# Substitutions in a nanobody modelled against a Pseudomonas AAA+ ATPase domain-containing protein

The starting design was a 119-residue nanobody that sat against a largely helical surface of its target, an AAA+ ATPase domain-containing protein from Pseudomonas. No binding measurements were used here; every structure and outcome was predicted.

Target sequence: MTTKPQYTLETRVGECHEHGRFADNLVQLFGADPVWFGCPRCHFDARYSTDFDLRSKAVHLHRDRKLNEYLLDSGIPDRFMGCTFGNWEASMPDQVRAHAACEGFVAAFDENYAVGRSVMLLGTVGTGKTHLATAVLQRAIREHGHSGLRGLYATAGSIIRDVKATFGNRGRTEADVYADLIRPDLLVIDEVGVQHGTDFERQVLFEVINGRYEKIRPTLVVSNLGVTELRQCLGDRAVDRLRDKGGLVVLFRWASARGAA

Starting design: QLQLVESGGGLVQPGGSLRLSCEASGFISRIIAIGWYRQAPGKQRELVAFISAEGGPHYADSVKGRFTISRDNAKNTVYLQMNSLRPEDTAIYYCAALEYVPKGLGEYWGKGTPVTVSS

The two are predicted to dock like this:
């Protein structure tokens, strides 16, 4: 199936033909299979660096191609693929805070991922929430994709439609749709609160959020709603899951530059 | 604990220049953003400029083209070069840093350095 158990970091005695015995460390990142690190002296050795440079060029070319595939597979719309932290305009204190909160979240992604810490970007339209959400996702993929990180962007509406599309469909089940949404190491759910708000729609979004919570996987929610309205939309339990372990609420409460009169 | 110390403020004539410095010390490994704010008498505190860990410098519209923020990583110091100063730039200038913490942002402020632009 999709997720293997996390492994405890282990140490063993390794033997390197050039450097003798060493303490080898079993390392694990982002739900990937653990891998033994190998001889630390070989990683540093100048003789190894010449052969490592040739392998490094081939590895980097392969990783660049794979990272582009991971970005394309993430579901980020083409219009947001150019969104970075550097090109997000911040001219007011609250904008600096929102920018720093999002950048800090991904800069400390290892810690946030370890506890499944989530983020909610909440505020009115035209305040730049999707820009920062996709900047977080793209940076997470670029920085951690070669270590196994997979990211996914979806709108709340597309999630609900995917589940509805399984009704009567013998090829793909509801469980398959939920597994695809729970498996990514980071999920952005954009446009939460645009739907009206059947018990079914609330249950679908809760199943995704709760399933990820149980797997200790962070979710980034983007909504034009405030916290109170979001609780009405998703239910208290979903919001409580998103707030657990210091889940962050980032408020986008300034006038749009184009919409300000 | 993170500490910020500003210097470089003073009195200057319109059209003149000043260079503000902000030295950071203490636990600085998680500073995500650092920069400058100002508060004129009777006015709200406003952003002037900041640098983030991943982004380039950002400026308030009122200072773009006249002020330049820069950073010396070796000294953990941030500078604000203020050129073409105007009387409306008169304010107390505060260095501020944002530290990422799990439940939000830690905010740290210097004591401020006054800047007066008068003819």
């Amino acid at each position: 199936m999709t997720t293997k158990p996390q492994y405890t970091l282990e140490t063993r005695v390794g033997e390197c033909h050039e450097h003798g015995r060493f303490a080898d460390n079993l390392v694990q990142l982002f739900g990937a299979d653990p891998v033994w690190f190998g001889c630390p002296r070989c990683h540093f050795d100048a003789r190894y660096s010449t052969d490592f440079d040739l392998r490094s060029k081939a590895v980097h070319l392969h990783r660049d191609r794979k990272l582009n595939e991971y970005l394309l597979d993430s579901g980020i719309p083409d219009r947001f693929m150019g969104c970075t932290f550097g090109n997000w305009e911040a001219s007011m204190p609250d904008q600096v805070r929102a920018h720093a909160a999002c950048e800090g979240f991904v800069a400390a992604f290892d810690e946030n991922y370890a506890v499944g810490r989530s983020v909610m970007l909440l505020g009115t339209v035209g305040t730049g929430k999707t820009h920062l959400a996709t900047a977080v996702l793209q940076r997470a993929i670029r920085e951690h994709g070669h270590s196994g990180l997979r990211g996914l962007y979806a709108t709340a509406g597309s999630i609900i439609r995917d589940v509805k599309a399984t009704f009567g469909n013998r090829g793909r089940t509801e469980a398959d749709v939920y597994a695809d949404l729970i498996r990514p190491d980071l999920l952005v759910i954009d446009e939460v609160g645009v739907q009206h708000g059947t018990d079914f729609e609330r249950q679908v979004l809760f199943e995704v959020i709760n399933g990820r919570y149980e797997k200790i996987r962070p979710t980034l929610v983007v909504s034009n709603l405030g916290v109170t309205e979001l609780r009405q939309c998703l239910g208290d339990r979903a919001v409580d899951r998103l707030r657990d372990k210091g889940g962050l609420v980032v408020l986008f409460r300034w006038a749009s530059a184009r919409g300000a009169a | 604990q993170l500490q910020l110390v500003e210097s470089g403020g003073g009195l200057v004539q319109p059209g003149g220049s000043l260079r503000l410095s902000c030295e950071a010390s203490g636990f600085i490994s998680r500073i995500i953003a650092i920069g400058w704010y100002r508060q004129a008498p009777g006015k709200q505190r406003e952003l002037v400029a900041f640098i983030s860990a991943e982004g380039g410098p950002h400026y308030a519209d009122s200072v773009k083209g006249r002020f330049t923020i820069s950073r010396d990583n070796a000294k953990n110091t941030v500078y604000l070069q203020m050129n073409s100063l105007r009387p409306e730039d008169t304010a107390i200038y505060y260095c501020a840093a944002l530290e990422y913490v799990p439940k939000g942002l830690g905010e740290y402020w210097g004591k401020g350095t006054p800047v007066t632009v008068s003819s």

Numbering is sequential along each chain and follows no antibody scheme. Binder framework residues Y37 and L47 rested on target P93, while CDR1 and CDR2 converged on target E103. In CDR3, binder Y100 lay across target G104, F105 and A108. Salt bridges joined binder R30, K64 and E107 to target E111, E89 and R97, respectively.

All substitutions were in the binder. Each variant was compared with the parent sequence, meaning the best design up to that point.

## 1. K to I at position 103 and E to Q at position 107

Taken together, these CDR3 substitutions appeared to disfavor predicted binding. Binder I103 rested on target G246, which the lysine had only grazed, but position 107 traded its salt bridge with target R97 for a hydrogen bond. The lost charge pairing may have outweighed the added packing. The parent sequence was kept.

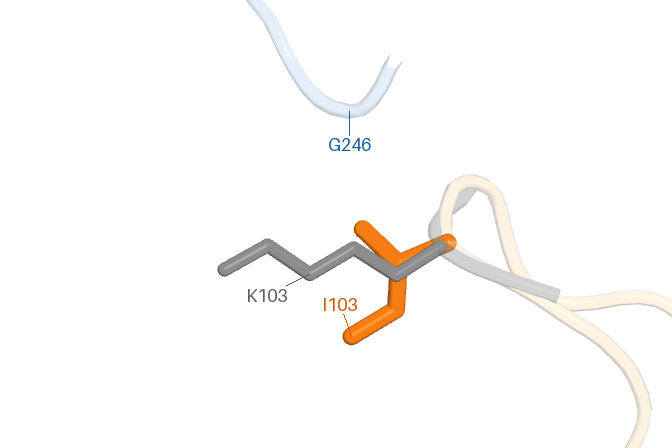
K to I at position 103 near target G246, with the old side chain gray, the new one orange and the target blue. Each close-up shows one of several predicted models, with close polar atoms joined by dashes; the description keeps to bonds found in a majority of the models.

## 2. G to T at position 56

Per the model, this CDR2 substitution probably enhanced recognition of the target greatly. Threonine settled against target loop residue G86, which glycine had scarcely reached, suggesting that it filled a gap. Nearby, binder E54 gained a hydrogen bond to the backbone of target G86, although binder S52 lost its bond to target E103. The variant became the parent sequence.

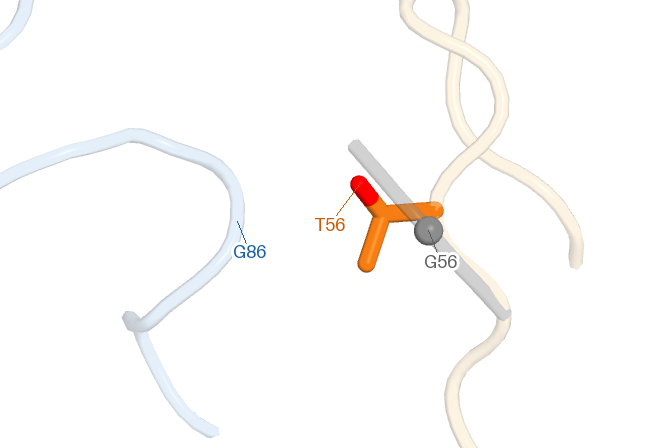
G to T at position 56 beside target G86.

## 3. K to G at position 103 and G to P at position 106

As a result of these CDR3 substitutions, predicted affinity was gained. Binder K103 had merely brushed target L248, whereas glycine formed a main-chain hydrogen bond with the backbone of target G246. Position 106 made no lasting contact before or after, but proline may have stiffened the loop. Their contributions were not separated, and both were carried forward.

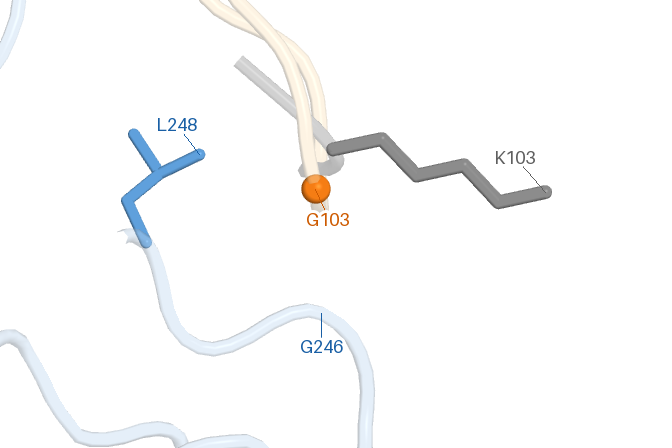
K to G at position 103 with target G246 and L248.

## 4. A to K at position 53 and E to N at position 54

This CDR2 pair emerged as a predicted winner for binding. Binder E54 had formed a salt bridge with target R139 but lay close to the similarly charged target E103. Asparagine gave up the bridge and hydrogen-bonded to that glutamate, plausibly relieving repulsion, while position 53 remained peripheral. Binder S52 regained its bond to target E103, and binder T56 met target H99. Both substitutions entered the parent sequence.

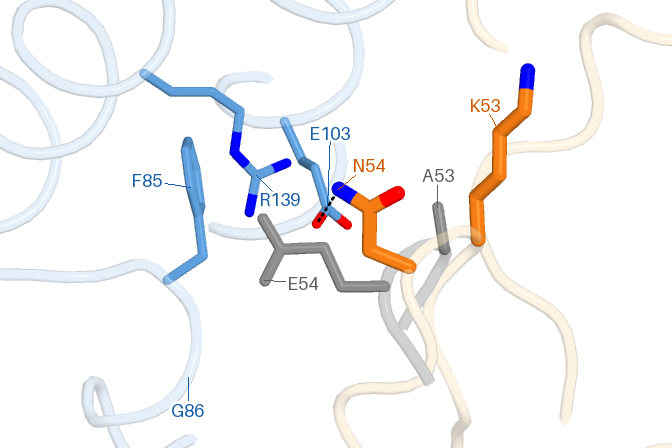
A to K at position 53 and E to N at position 54, with target F85, G86, E103 and R139.

## 5. Y to P at position 100

The modelled grip of this variant loosened sharply. Tyrosine had covered target G104, F105, A108 and L248 and hydrogen-bonded to target N112. With proline, which lacks that reach and constrains the backbone, no reliable binding arrangement was found. Tyrosine was retained.

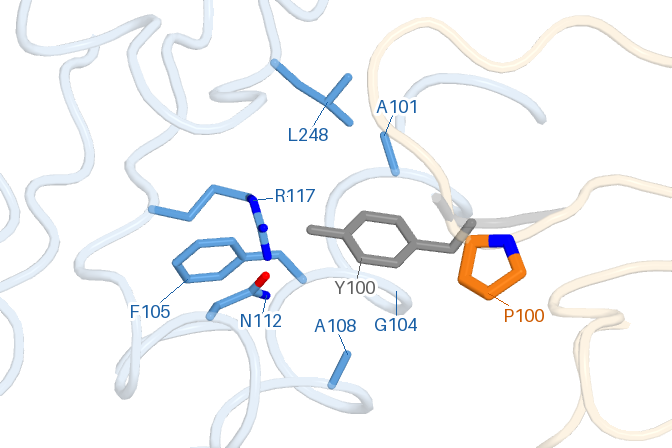
Y to P at position 100, overlaid on the parent pose, with target G104, F105, A108 and N112.

## 6. F to H at position 50 and L to F at position 105

Taken as a pair, these substitutions appeared to disfavor predicted binding strongly. Binder F50 had contacted target V96, and binder L105 had fitted against target R97, A100 and A101. The variant could not be placed with confidence and was dropped. Added polarity at position 50 or added bulk at 105 could have been responsible.

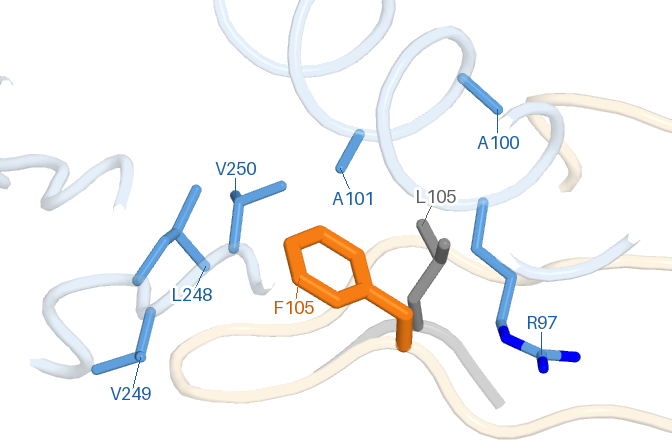
L to F at position 105 with target R97, A100, A101 and L248.

## 7. P to F at position 102 and G to K at position 103

Per the model, these substitutions probably impaired recognition severely. Binder P102 had leaned on target R117, and binder G103 had bonded to the backbone of target G246. The variant had no dependable pose, perhaps because proline and glycine had shaped this part of CDR3. Neither substitution was kept.

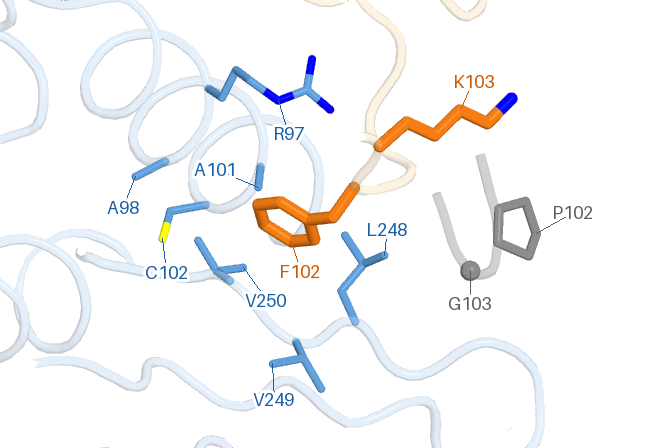
P to F at position 102 and G to K at position 103, overlaid on the parent pose, with target R97, A101 and L248.

## 8. N to H at position 54 and Y to N at position 100

As a result of these substitutions, much predicted affinity was lost. Binder H54 touched target E103 and A107 without the former hydrogen bond. The short, polar binder N100 abandoned the tyrosine's contacts and only skimmed target R97 and A101. The nanobody shifted, possibly for want of that anchor, and the parent sequence stood.

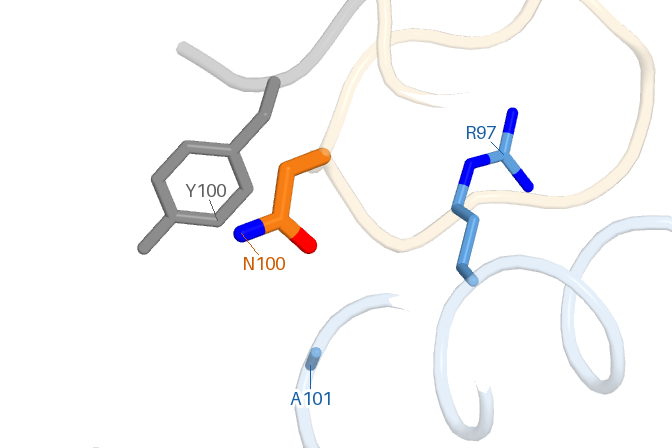
Y to N at position 100 with target R97 and A101, the parent overlaid on the new pose.

## 9. Y to T at position 100 and G to S at position 103

This pair was a predicted loser for binding by a wide margin. No convincing pose emerged. Threonine was probably too short to span the tyrosine's patch, and serine may have disturbed the backbone bond to target G246. Both were discarded.

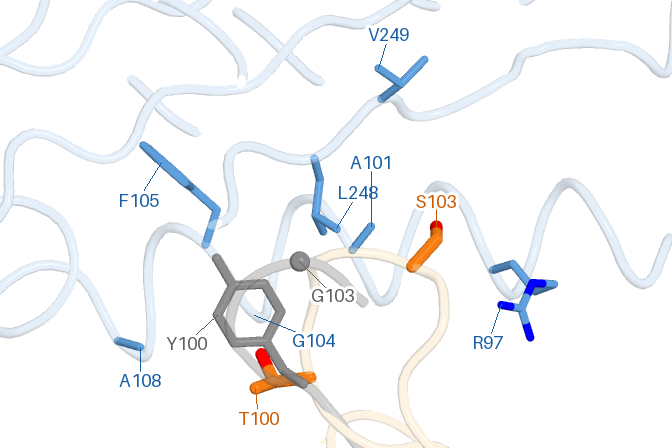
Y to T at position 100 and G to S at position 103, overlaid on the parent pose, with target G104, F105, A108 and L248.

## 10. L to F at position 98

The computed grip of this CDR3 variant loosened. Phenylalanine kept leucine's contact with target R97 and added target V96. However, binder S52 lost its bond to target E103, and binder T56 left target H99, suggesting that the larger ring unsettled CDR2. Leucine stayed.

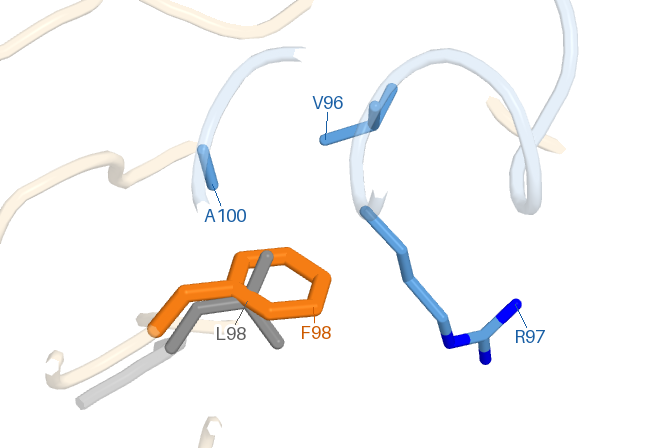
L to F at position 98 with target V96, R97 and A100.

## 11. N to Y at position 54

Taken on its own, this substitution appeared binding-neutral in the prediction. Tyrosine lost the hydrogen bond to target E103 but still lay against it, and also reached target A107 and R139. Broader packing may have offset the missing bond. The parent sequence was unchanged.

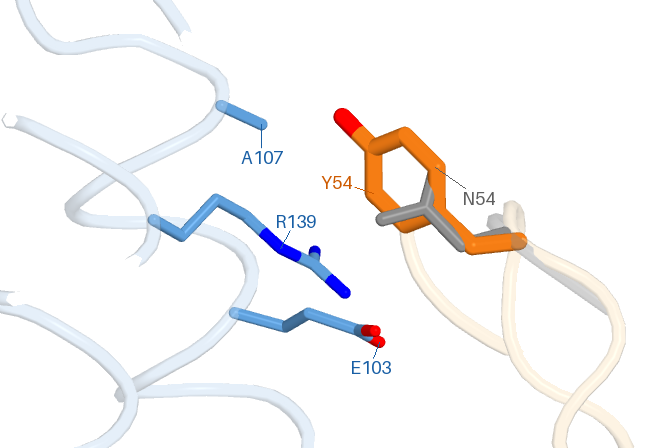
N to Y at position 54 with target E103, A107 and R139.

## 12. Y to M at position 100

Per the model, this substitution probably impaired recognition. Methionine preserved contact with target G104, F105 and L248, but missed target A108 and the hydrogen bond to target N112. A flexible hydrophobic chain thus seemed only a partial replacement for the phenolic ring, and it was not adopted.

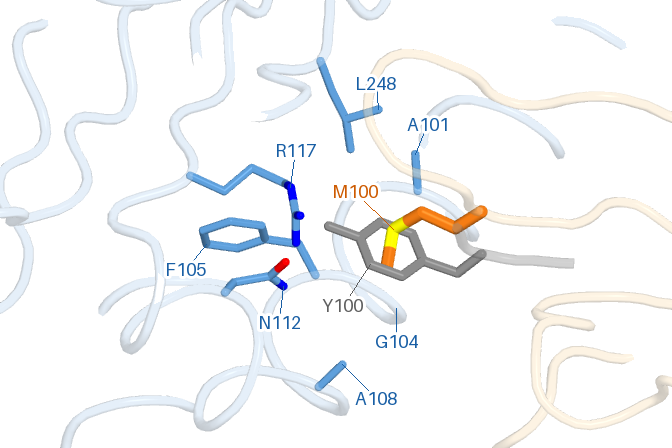
Y to M at position 100 with target G104, F105, A108, N112 and L248.

## 13. Y to W at position 100 and L to D at position 105

As a result of these substitutions, predicted affinity fell steeply. In a shifted pose, binder W100 contacted target A101 and L248 but left the rest of the tyrosine's site. Binder D105 kept the backbone hydrogen bond to target R97 and lost leucine's packing. Either the bulkier ring or the new charge may have been at fault, and neither was kept.

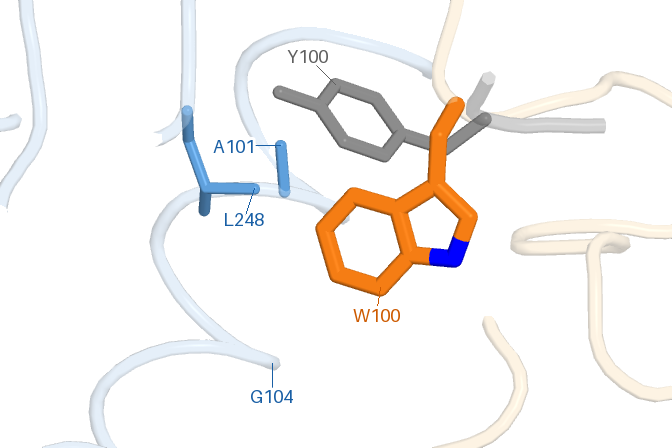
Y to W at position 100 with target A101, G104 and L248, the parent overlaid on the new pose.

## 14. I to W at position 32 and G to K at position 103

The prediction marked this pair a heavy loser for binding. Binder I32 had nestled against target A100, E103 and G104, where tryptophan may have been too large. Lysine may also have disrupted the backbone bond to target G246. No trustworthy pose was available to distinguish these explanations, and the variant was set aside.

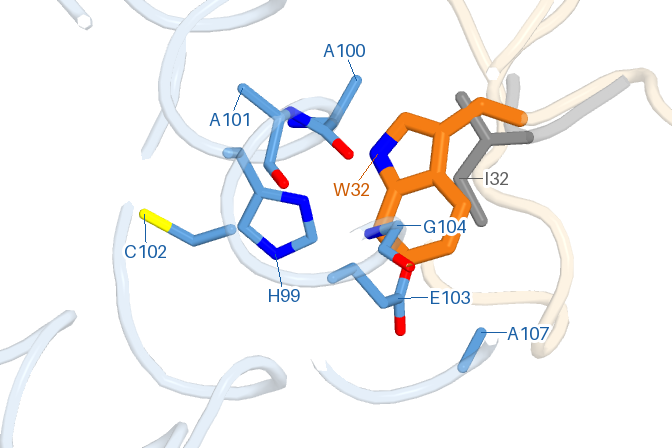
I to W at position 32, overlaid on the parent pose, with target A100, E103 and G104.

## The best design and what the target favored

Variant 4 was the best overall, with a confidently modelled interface and far better predicted binding than the start. It carried K53, N54, T56, G103 and P106.

Final design: QLQLVESGGGLVQPGGSLRLSCEASGFISRIIAIGWYRQAPGKQRELVAFISKNGTPHYADSVKGRFTISRDNAKNTVYLQMNSLRPEDTAIYYCAALEYVPGGLPEYWGKGTPVTVSS

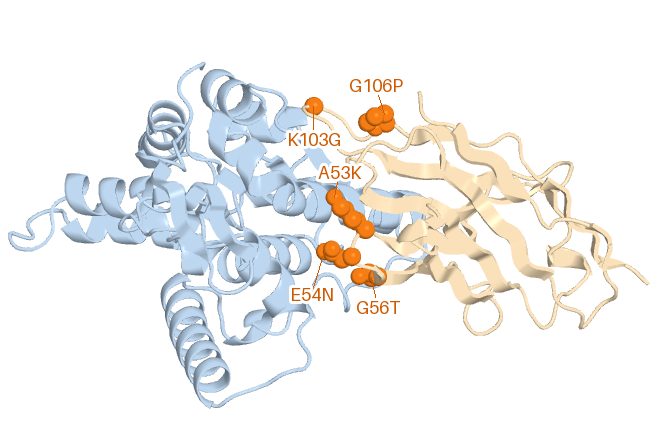
The final complex, with the target pale blue, the binder pale orange and side chains differing from the start as orange spheres.

In CDR3, the predictions favored tyrosine at position 100, combining flat packing on the helix with a hydrogen bond to target N112. They also favored leucine at 98 and, on evidence from paired substitutions only, leucine at 105, an acidic residue at 107 facing target R97, and a proline-containing loop presenting binder G103 to target G246.

In CDR2, they favored threonine over glycine at 56 and accepted neutral asparagine or tyrosine at 54, beside target E103. Binder I32, L47 and F50 supplied further hydrophobic packing. The predictions argued against replacing binder Y100 or returning lysine to 103, and against larger aromatic residues at 32, 98 or 105, although of those three only 98 was tested alone.